The target is a helix-turn-helix domain-containing protein from Bacillaceae.

Target sequence: MITLQVGRCRIPDLCKRNGITQAQLALRVGLPPQQITDYVSLRHLPNVQCAKRIANALHCCIDDLYEWESE

Starting antibody Fv, with heavy (HC) and light (LC) chains each numbered sequentially: VH: QVQLVESGGGVVQPGRSLRLSCAASGFTFRSYVMHWVRQAPGKGLEWVAIIFGRGRNKYYADSVKGRFTISRDNSKNTLHLQMNSLRAEDTAIYYCARAYKLRKNSPNVNAMGVWGQGTTVTVSS VL: QSVLTQPPSVSEAPRQRVTISCSGSSSDSEFGNANWYQQFPGKAPKLLIYYDDERPSGVSDRFSGSKSGTSASLAISGLQSEDEAYYYCAALDVDNQDTVFGGGTKLTVL

The two are predicted to dock like this:
């Protein structure tokens, strides 16, 4: 059975590509800045609705928000 | 019962290479993020490198980037650090550390819950 | 890279409470949740606190952590001579996602 895991969060890099800060991302998607920090640090993972809002704001797909660890 | 044991340290001249190993036992090795952390004599802790459970995602401190390679062999439960182009400032005790697994679905990459006793690397001319 | 600043040393009498601070270096960078480690001379570090204020099983409730703004703190109550050690904070640099350790704090129990 293949166990899918996340690697590092790509939100910091995607923010840089889009010319915005992580705090500006939080404002755009209607989340507290601490919640973006929790996603970046892997303390929490976004639910699919939050992931979609973030991906839209960063002009990418949900799958782009994380690196992935698969066999 | 969980145990990490480092080996491969020694005294080498600048510019030479060493390969460190860390033998893991008592847990499902492939499920855990692993780190190398070093401590120069009389100094504090310095993070060196991280490798995720399947070995695909690896990251390094700027001070070692391009010279050190972290790797793992999940079939043998071993973690490795290949250290090339060694410098005097690489002199340290090198610790193997396992990330603390908090929840089933969320890897904890930042907290190091299990540590080996370290292996000493001395780089001197 | 971000720097985590700790006092080089702290001291306090037995049975009292001591607090060790850990703060980020600049407004241009933030760190994620703080983790705290205890290290006795010649020994490997031991995790005391993760995610700012969580204790691993087997760690005494005399150790507590907190975070306020850009600063994290470790508090040790009911000080005992066995608490003399070095204490390190660590956190993720949220921009480059590297783990950063503070410089360490030597605790002396008077």
């Amino acid at each position: 059975m293949i166990t899918l895991q996340v690697g590092r969060c790509r939100i910091p890099d995607l923010c840089k590509r889009n010319g915005i800060t992580q705090a500006q991302l939080a404002l755009r998607v209607g989340l507290p800045p601490q919640q973006i920090t929790d996603y970046v640090s892997l303390r929490h993972l976004p639910n699919v609705q939050c992931a979609k809002r973030i991906a839209n704001a960063l002009h990418c797909c949900i799958d782009d928000l994380y690196e992935w660890e698969s066999e | 019962q969980v145990q990490l044991v480092e080996s491969g340290g020694g005294v080498v001249q600048p510019g030479r290479s060493l390969r460190l190993s860390c033998a893991a036992s008592g847990f499902t090795f492939r499920s855990y993020v692993m780190h190398w952390v070093r401590q120069a004599p009389g100094k504090g802790l310095e993070w060196v490198a991280i490798i995720f459970g399947r070995g695909r995602n690896k990251y390094y401190a700027d001070s070692v980037k391009g010279r050190f390679t972290i790797s793992r062999d999940n079939s043998k439960n071993t973690l490795h650090l290949q250290m090339n182009s060694l410098r005097a400032e690489d002199t340290a005790i090198y610790y193997c550390a396992r990330a603390y697994k908090l929840r089933k679905n969320s890897p904890n990459v930042n907290a190091m819950g299990v540590w080996g006793q370290g292996t000493t690397v001395t780089v001197s001319s | 890279q971000s720097v985590l600043t700790q006092p080089p040393s702290v001291s306090e009498a037995p049975r009292q409470r001591v607090t060790i601070s850990c703060s980020g270096s600049s407004s241009d960078s933030e760190f994620g949740n703080a983790n705290w480690y205890q290290q006795f001379p010649g020994k490997a570090p031991k995790l005391l606190i993760y995610y700012d204020d969580e204790r691993p099983s087997g760690v005494s409730d005399r150790f507590s952590g907190s975070k306020s703004g850009t600063s994290a703190s470790l508090a040790i109550s009911g000080l005992q001579s066995e608490d003399e050690a070095y204490y390190y904070c660590a956190a993720l640099d949220v921009d480059n996602q590297d783990t950063v350790f503070g410089g360490g704090t030597k605790l002396t129990v008077l």

All structures here are computer models, and every effect on binding is predicted from them rather than measured.

## Design 1: HC K101P

HC Lys101, in CDR-H3, has no lasting contact with the target. What happens when it becomes proline?

Result: Predicted affinity is essentially unchanged, and the starting design remains the running best. Pro101 makes no lasting contact either. Elsewhere, HC Phe52 picks up target Val6 and Leu42, and HC Asn57 meets target Gly7, without evident benefit.

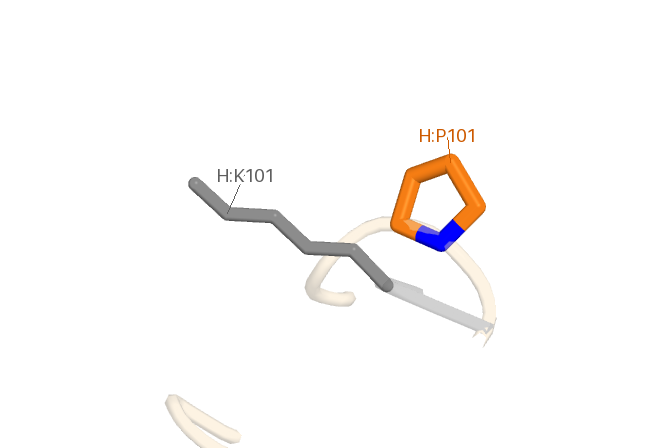
HC K101P, with no target residue near enough to draw; in close-ups the old side chain is gray, the new one orange and target residues blue. Here and below, any dashes link polar atoms that lie close in one sampled model; the description keeps to bonds found in a majority of the models.

## Design 2: HC N57K

HC Asn57, in CDR-H2, lies against target Glu69 and hydrogen-bonds to it and to the backbone of target Trp68. How does lysine fare here?

Result: The edit is expected to reduce affinity and is dropped. The model cannot place this variant reliably. Lysine might seem a natural partner for glutamate, but it probably cannot reproduce the short amide's close hydrogen bonds.

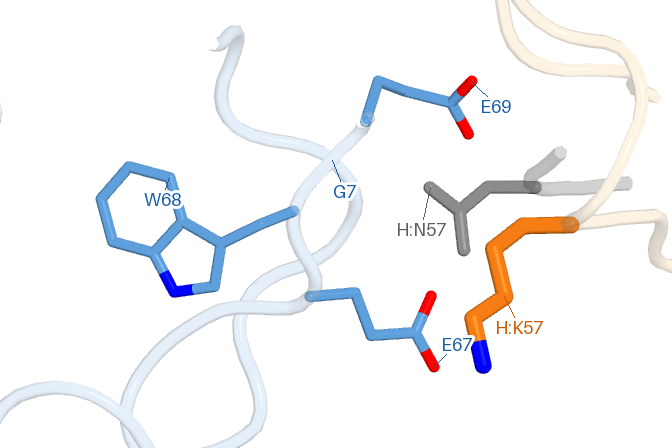
HC N57K beside target Gly7, Glu67, Trp68 and Glu69.

## Design 3: HC Y59Q, LC Y51E, LC D52W

HC Tyr59 rests on target Arg8 and hydrogen-bonds to target Glu67. In CDR-L2, LC Tyr51 lies against target Arg43, which LC Asp52 only grazes. What do the three edits do together?

Result: Predicted affinity decreases sharply, with no dependable binding pose, and the edits are discarded. Removing two rings that support arginines is a plausible cause, but no single edit can be blamed.

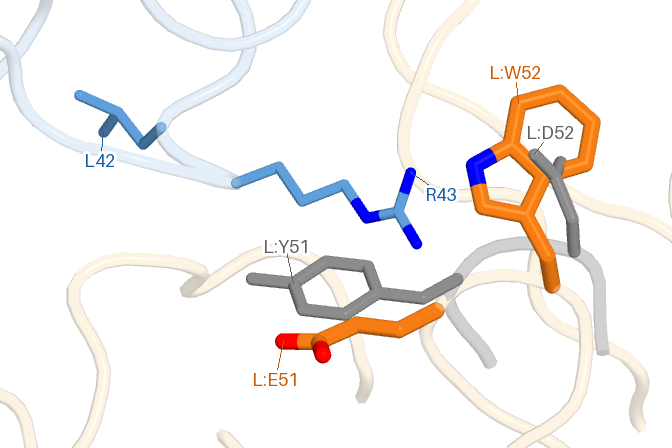
LC Y51E and D52W near target Leu42 and Arg43.

## Design 4: HC F52G

HC Phe52, in CDR-H2, sits against target Gly7, Arg8 and Glu69. What follows from removing its side chain?

Result: The edit is predicted to be very harmful and is not kept. No trustworthy pose emerges. Target Gly7 has no side chain, so a ring can lie close to its backbone, and glycine in the binder presumably leaves that space empty.

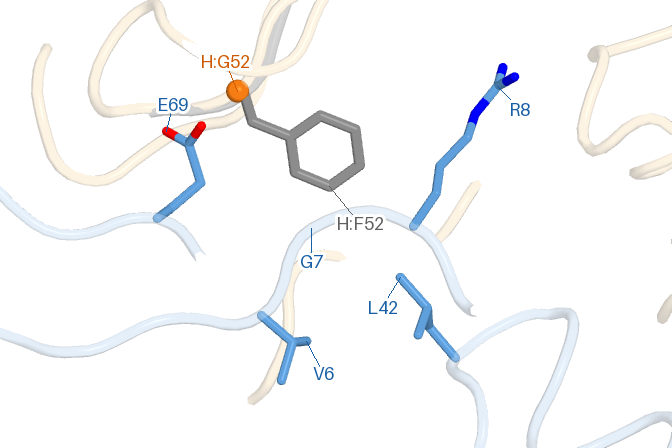
HC F52G, overlaid on the earlier pose, with target Val6, Gly7, Arg8, Leu42 and Glu69.

## Design 5: HC G53Y

HC Gly53 brushes target Gln5 and Glu69. What does a large aromatic side chain do there?

Result: The edit is predicted to be harmless but no help, so Gly53 stays. Tyr53 contacts target Gln5, Glu69 and Glu71, and HC Ser31 and Lys101 gain polar links to Glu71. However, HC Arg54 loses its salt bridge to Glu71, and HC Phe52 leaves Glu69. The gains and losses may cancel.

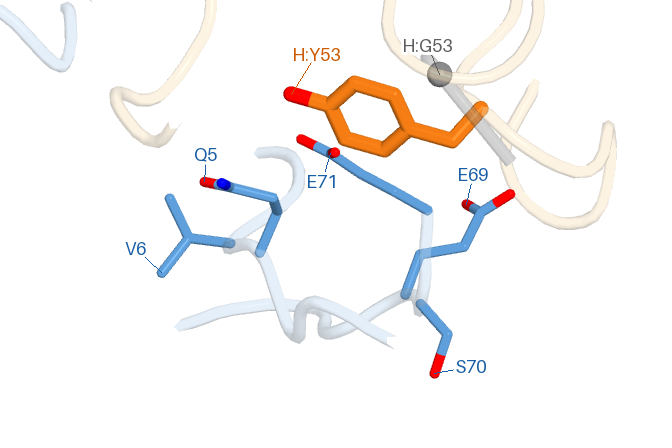
HC G53Y with target Gln5, Val6, Glu69, Ser70 and Glu71.

## Design 6: HC R56Y, HC N110A, LC N96E

HC Arg56 makes a backbone hydrogen bond with target Glu69, and LC Asn96 makes one with target Arg8. HC Asn110 only skims target Ser41. How does this combination compare?

Result: Predicted affinity holds level, and none of the edits is kept. Tyr56 retains the backbone bond and leans on Glu69, while Ala110 has no stable contact. Glu96 trades the Arg8 bond for a salt bridge to target Lys16. The set seems to exchange contacts for others of similar worth.

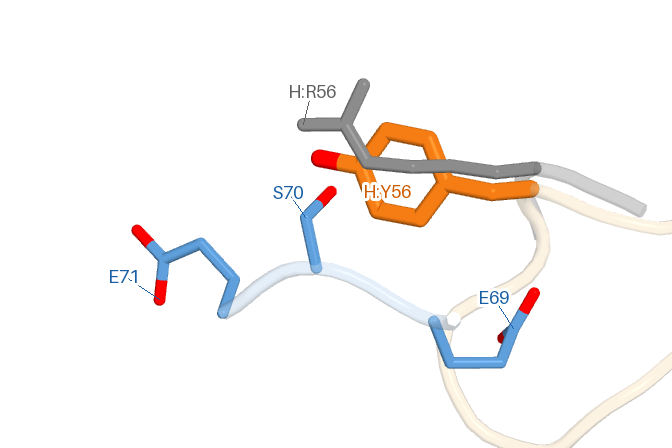
HC R56Y beside target Glu69, Ser70 and Glu71.

## Design 7: LC V94L

LC Val94, in CDR-L3, makes a backbone hydrogen bond with target Gln22. What does a longer hydrophobic side chain change?

Result: The edit is expected to enhance affinity, and this design becomes the running best. Leu94 keeps the bond and reaches target Thr37 and Val40, while HC Phe52 gains contact with target Leu42. Leucine's extra reach probably buries nonpolar helix surface that valine leaves uncovered.

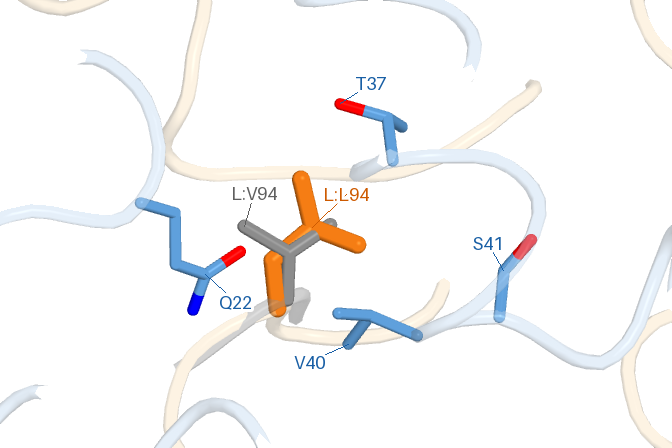
LC V94L with target Gln22, Thr37, Val40 and Ser41.

## Design 8: LC D95S

In the running best, LC Asp95 forms a salt bridge with target Lys16. How does an uncharged serine compare?

Result: Predicted affinity hardly moves, and Asp95 is retained. Ser95 makes only glancing contact with target Pro12 and Lys16. The salt bridge apparently contributes little, as is common when water competes for both charges.

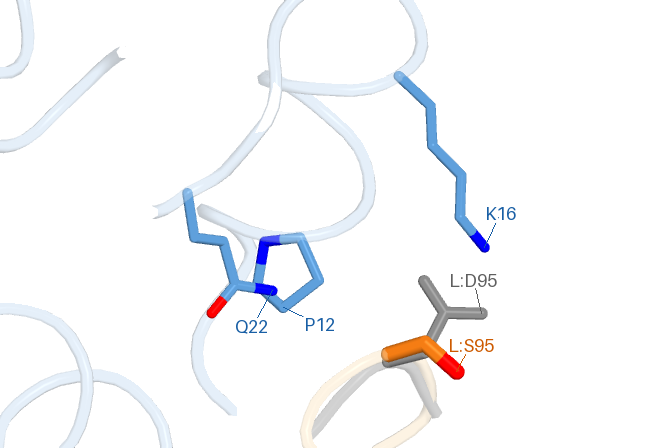
LC D95S near target Pro12, Lys16 and Gln22.

## Design 9: HC R103D

HC Arg103, in CDR-H3, is in marginal contact with target Arg43. What is the effect of reversing its charge?

Result: The edit is predicted to be neutral and is set aside. Asp103 finds no regular partner, and a salt bridge between LC Glu54 and target Arg43 disappears. Position 103 seems too peripheral for its charge to matter much.

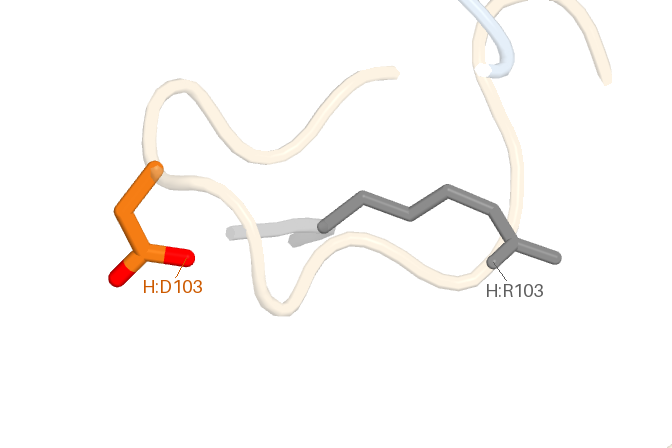
HC R103D, with the old binder overlaid on the new pose and no target residue near enough to draw.

## Design 10: HC Y59W

HC Tyr59 lies against target Arg8. How does tryptophan perform in its place?

Result: Predicted affinity increases, giving a new running best with both LC Leu94 and HC Trp59. The indole also rests on Arg8, and HC Asn57 gains a hydrogen bond to that residue's backbone. Arg8 meanwhile loses contact with HC Phe52, a backbone bond with LC Gln97 and a salt bridge with LC Asp98. A broader ring may support arginine well enough to outweigh those losses, though the contacts alone do not establish this.

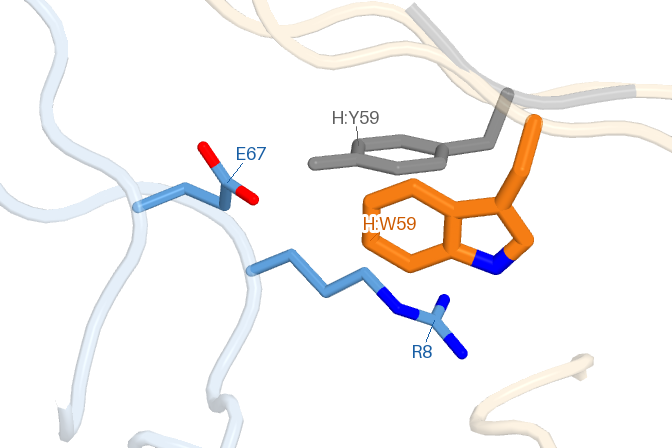
HC Y59W with target Arg8 and Glu67.

## Design 11: HC S31N, HC R54S, LC Y51W

HC Ser31 grazes target Gln5, and LC Tyr51 rests on target Arg43. HC Arg54 runs along target Glu69 to Glu71, with a backbone bond to the former and a salt bridge to the latter. What comes of replacing all three?

Result: Affinity is expected to stay about the same, so the running best stands. Asn31 has no persistent contact, and Trp51 still covers Arg43. Ser54 keeps the backbone bond and adds a hydrogen bond to Glu69. Salt bridges from HC Arg30 and Arg54 to Glu71 vanish, as do backbone bonds from HC Arg56 and Asn57 to Glu69. These links may be dispensable, or the edits may offset one another.

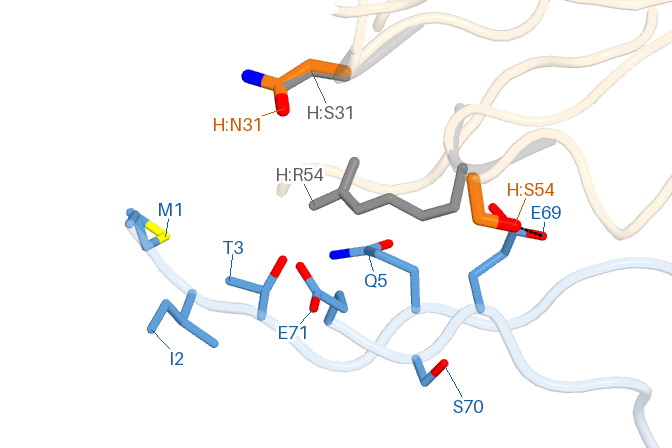
HC R54S and S31N near target Gln5, Glu69, Ser70 and Glu71.

## Design 12: HC F52W

HC Phe52 now contacts target Gly7, Leu42 and Glu69. What does a larger ring do here?

Result: The edit is expected to reduce affinity greatly, and Phe52 stays. Trp52 hydrogen-bonds to the backbone of target Val6 and touches Gly7, Arg8 and Glu69, but not Leu42. HC Asn57 loses its hold on Gly7 and Arg8, and CDR-L3 contacts rearrange. Since glycine is also unfavorable, the site probably needs filling to a precise size, which tryptophan exceeds.

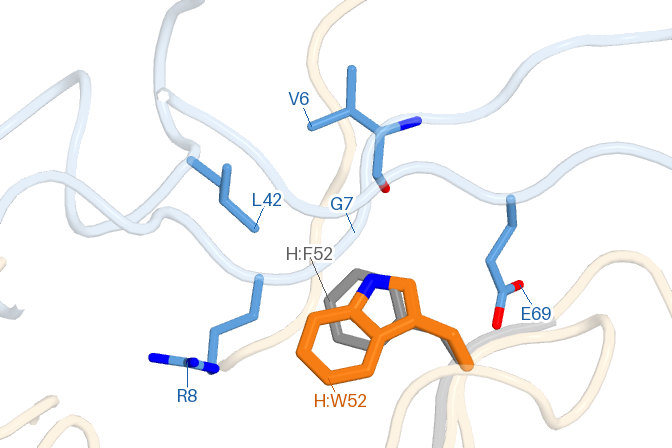
HC F52W among target Val6, Gly7, Arg8, Leu42 and Glu69.

## Design 13: HC R54S, HC S106Q, HC P107Y

HC Arg54 again spans target Glu69 to Glu71. In CDR-H3, HC Ser106 hydrogen-bonds to the backbone of target Leu42, and HC Pro107 lightly touches target Val6 and Leu42. How does this set fare?

Result: Together the edits are predicted to be helpful, and all three enter the running best. Ser54 bonds to Glu69 as in Design 11, while Gln106 and Tyr107 have no stable target contact. HC Gly53 gains a backbone bond to Glu69, and LC Gln97 reaches target Pro12, but the Glu71 salt bridges and several hydrogen bonds go. The contacts do not clearly explain the gain. R54S also appears in a neutral set, and no edit here is tested alone.

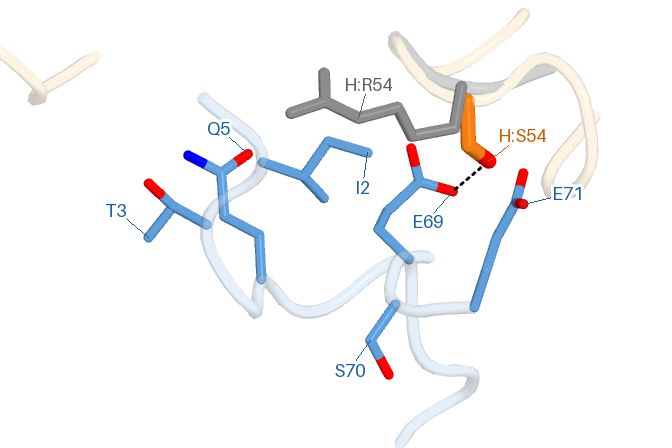
HC R54S near target Gln5, Glu69, Ser70 and Glu71.

## Design 14: LC Y51R

LC Tyr51 still lies against target Arg43. What happens with arginine in this position?

Result: Predicted affinity decreases steeply, and the edit is rejected. Arg51 still touches Arg43, bringing positive charges together. Hydrogen bonds from LC Asn33 to Arg43 and from HC Asn110 to the target Ser41 backbone are lost, although HC Asn105 gains one to target Gln5. Repulsion and loss of the aromatic face are the likely causes.

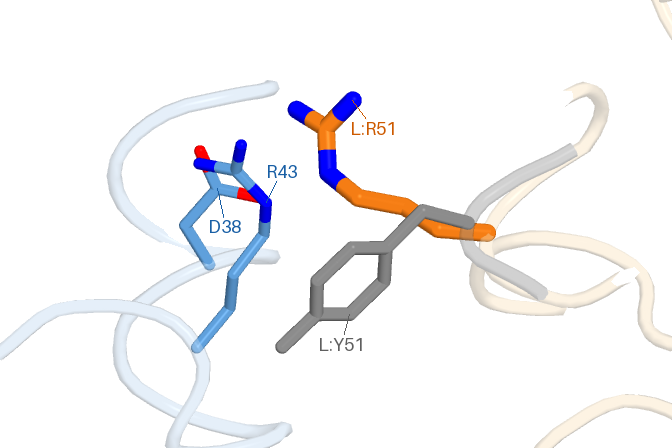
LC Y51R with target Asp38 and Arg43.

## Design 15: HC F52L, LC Y51H, LC L94A

HC Phe52 contacts target Gly7, Leu42 and Glu69, and LC Tyr51 contacts target Arg43. LC Leu94 covers target Thr37 and Val40 and has a backbone bond to target Gln22. What do smaller side chains at all three positions do?

Result: The combination is predicted to be strongly harmful and is not adopted. The model finds no reliable pose. Packing probably weakens at several sites, but the edits' shares cannot be separated.

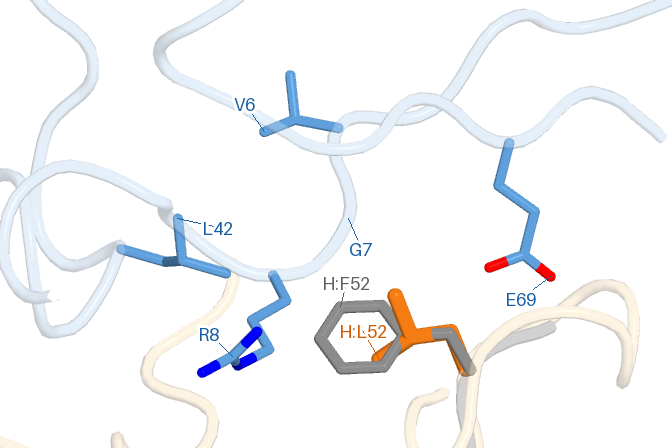
HC F52L with target Val6, Gly7, Arg8, Leu42 and Glu69.

## What the predictions favor

The overall best is Design 13, carrying HC R54S, Y59W, S106Q and P107Y and LC V94L. Its interface is modelled with confidence, and its predicted affinity is far above that of the starting design.

Final sequence: VH: QVQLVESGGGVVQPGRSLRLSCAASGFTFRSYVMHWVRQAPGKGLEWVAIIFGSGRNKWYADSVKGRFTISRDNSKNTLHLQMNSLRAEDTAIYYCARAYKLRKNQYNVNAMGVWGQGTTVTVSS VL: QSVLTQPPSVSEAPRQRVTISCSGSSSDSEFGNANWYQQFPGKAPKLLIYYDDERPSGVSDRFSGSKSGTSASLAISGLQSEDEAYYYCAALDLDNQDTVFGGGTKLTVL

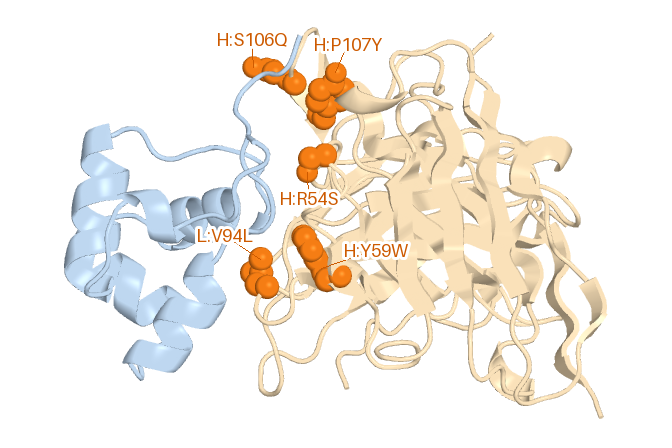
The final complex, with the target pale blue, the binder pale orange and side chains that differ from the start as orange spheres.

In CDR-H2, the predictions favor phenylalanine at HC 52 against target Gly7, Leu42 and Glu69, and asparagine at HC 57 for hydrogen bonds to target Trp68 and Glu69. Serine at HC 54 also bonds to Glu69, though its separate value is unknown.

The target's contacted arginines appear to suit aromatic partners: tryptophan at HC 59 for Arg8, and tyrosine at LC 51 for Arg43, where tryptophan is tolerated in one combination. On the helical surface, leucine at LC 94 covers target Thr37 and Val40, while LC Gln97 lies against target Arg8, Pro12 and Val40.

The predictions argue against glycine or tryptophan at HC 52, lysine at HC 57 and arginine at LC 51. Salt bridges to target Lys16 and Glu71 seem to matter less than well-fitted packing and close hydrogen bonds.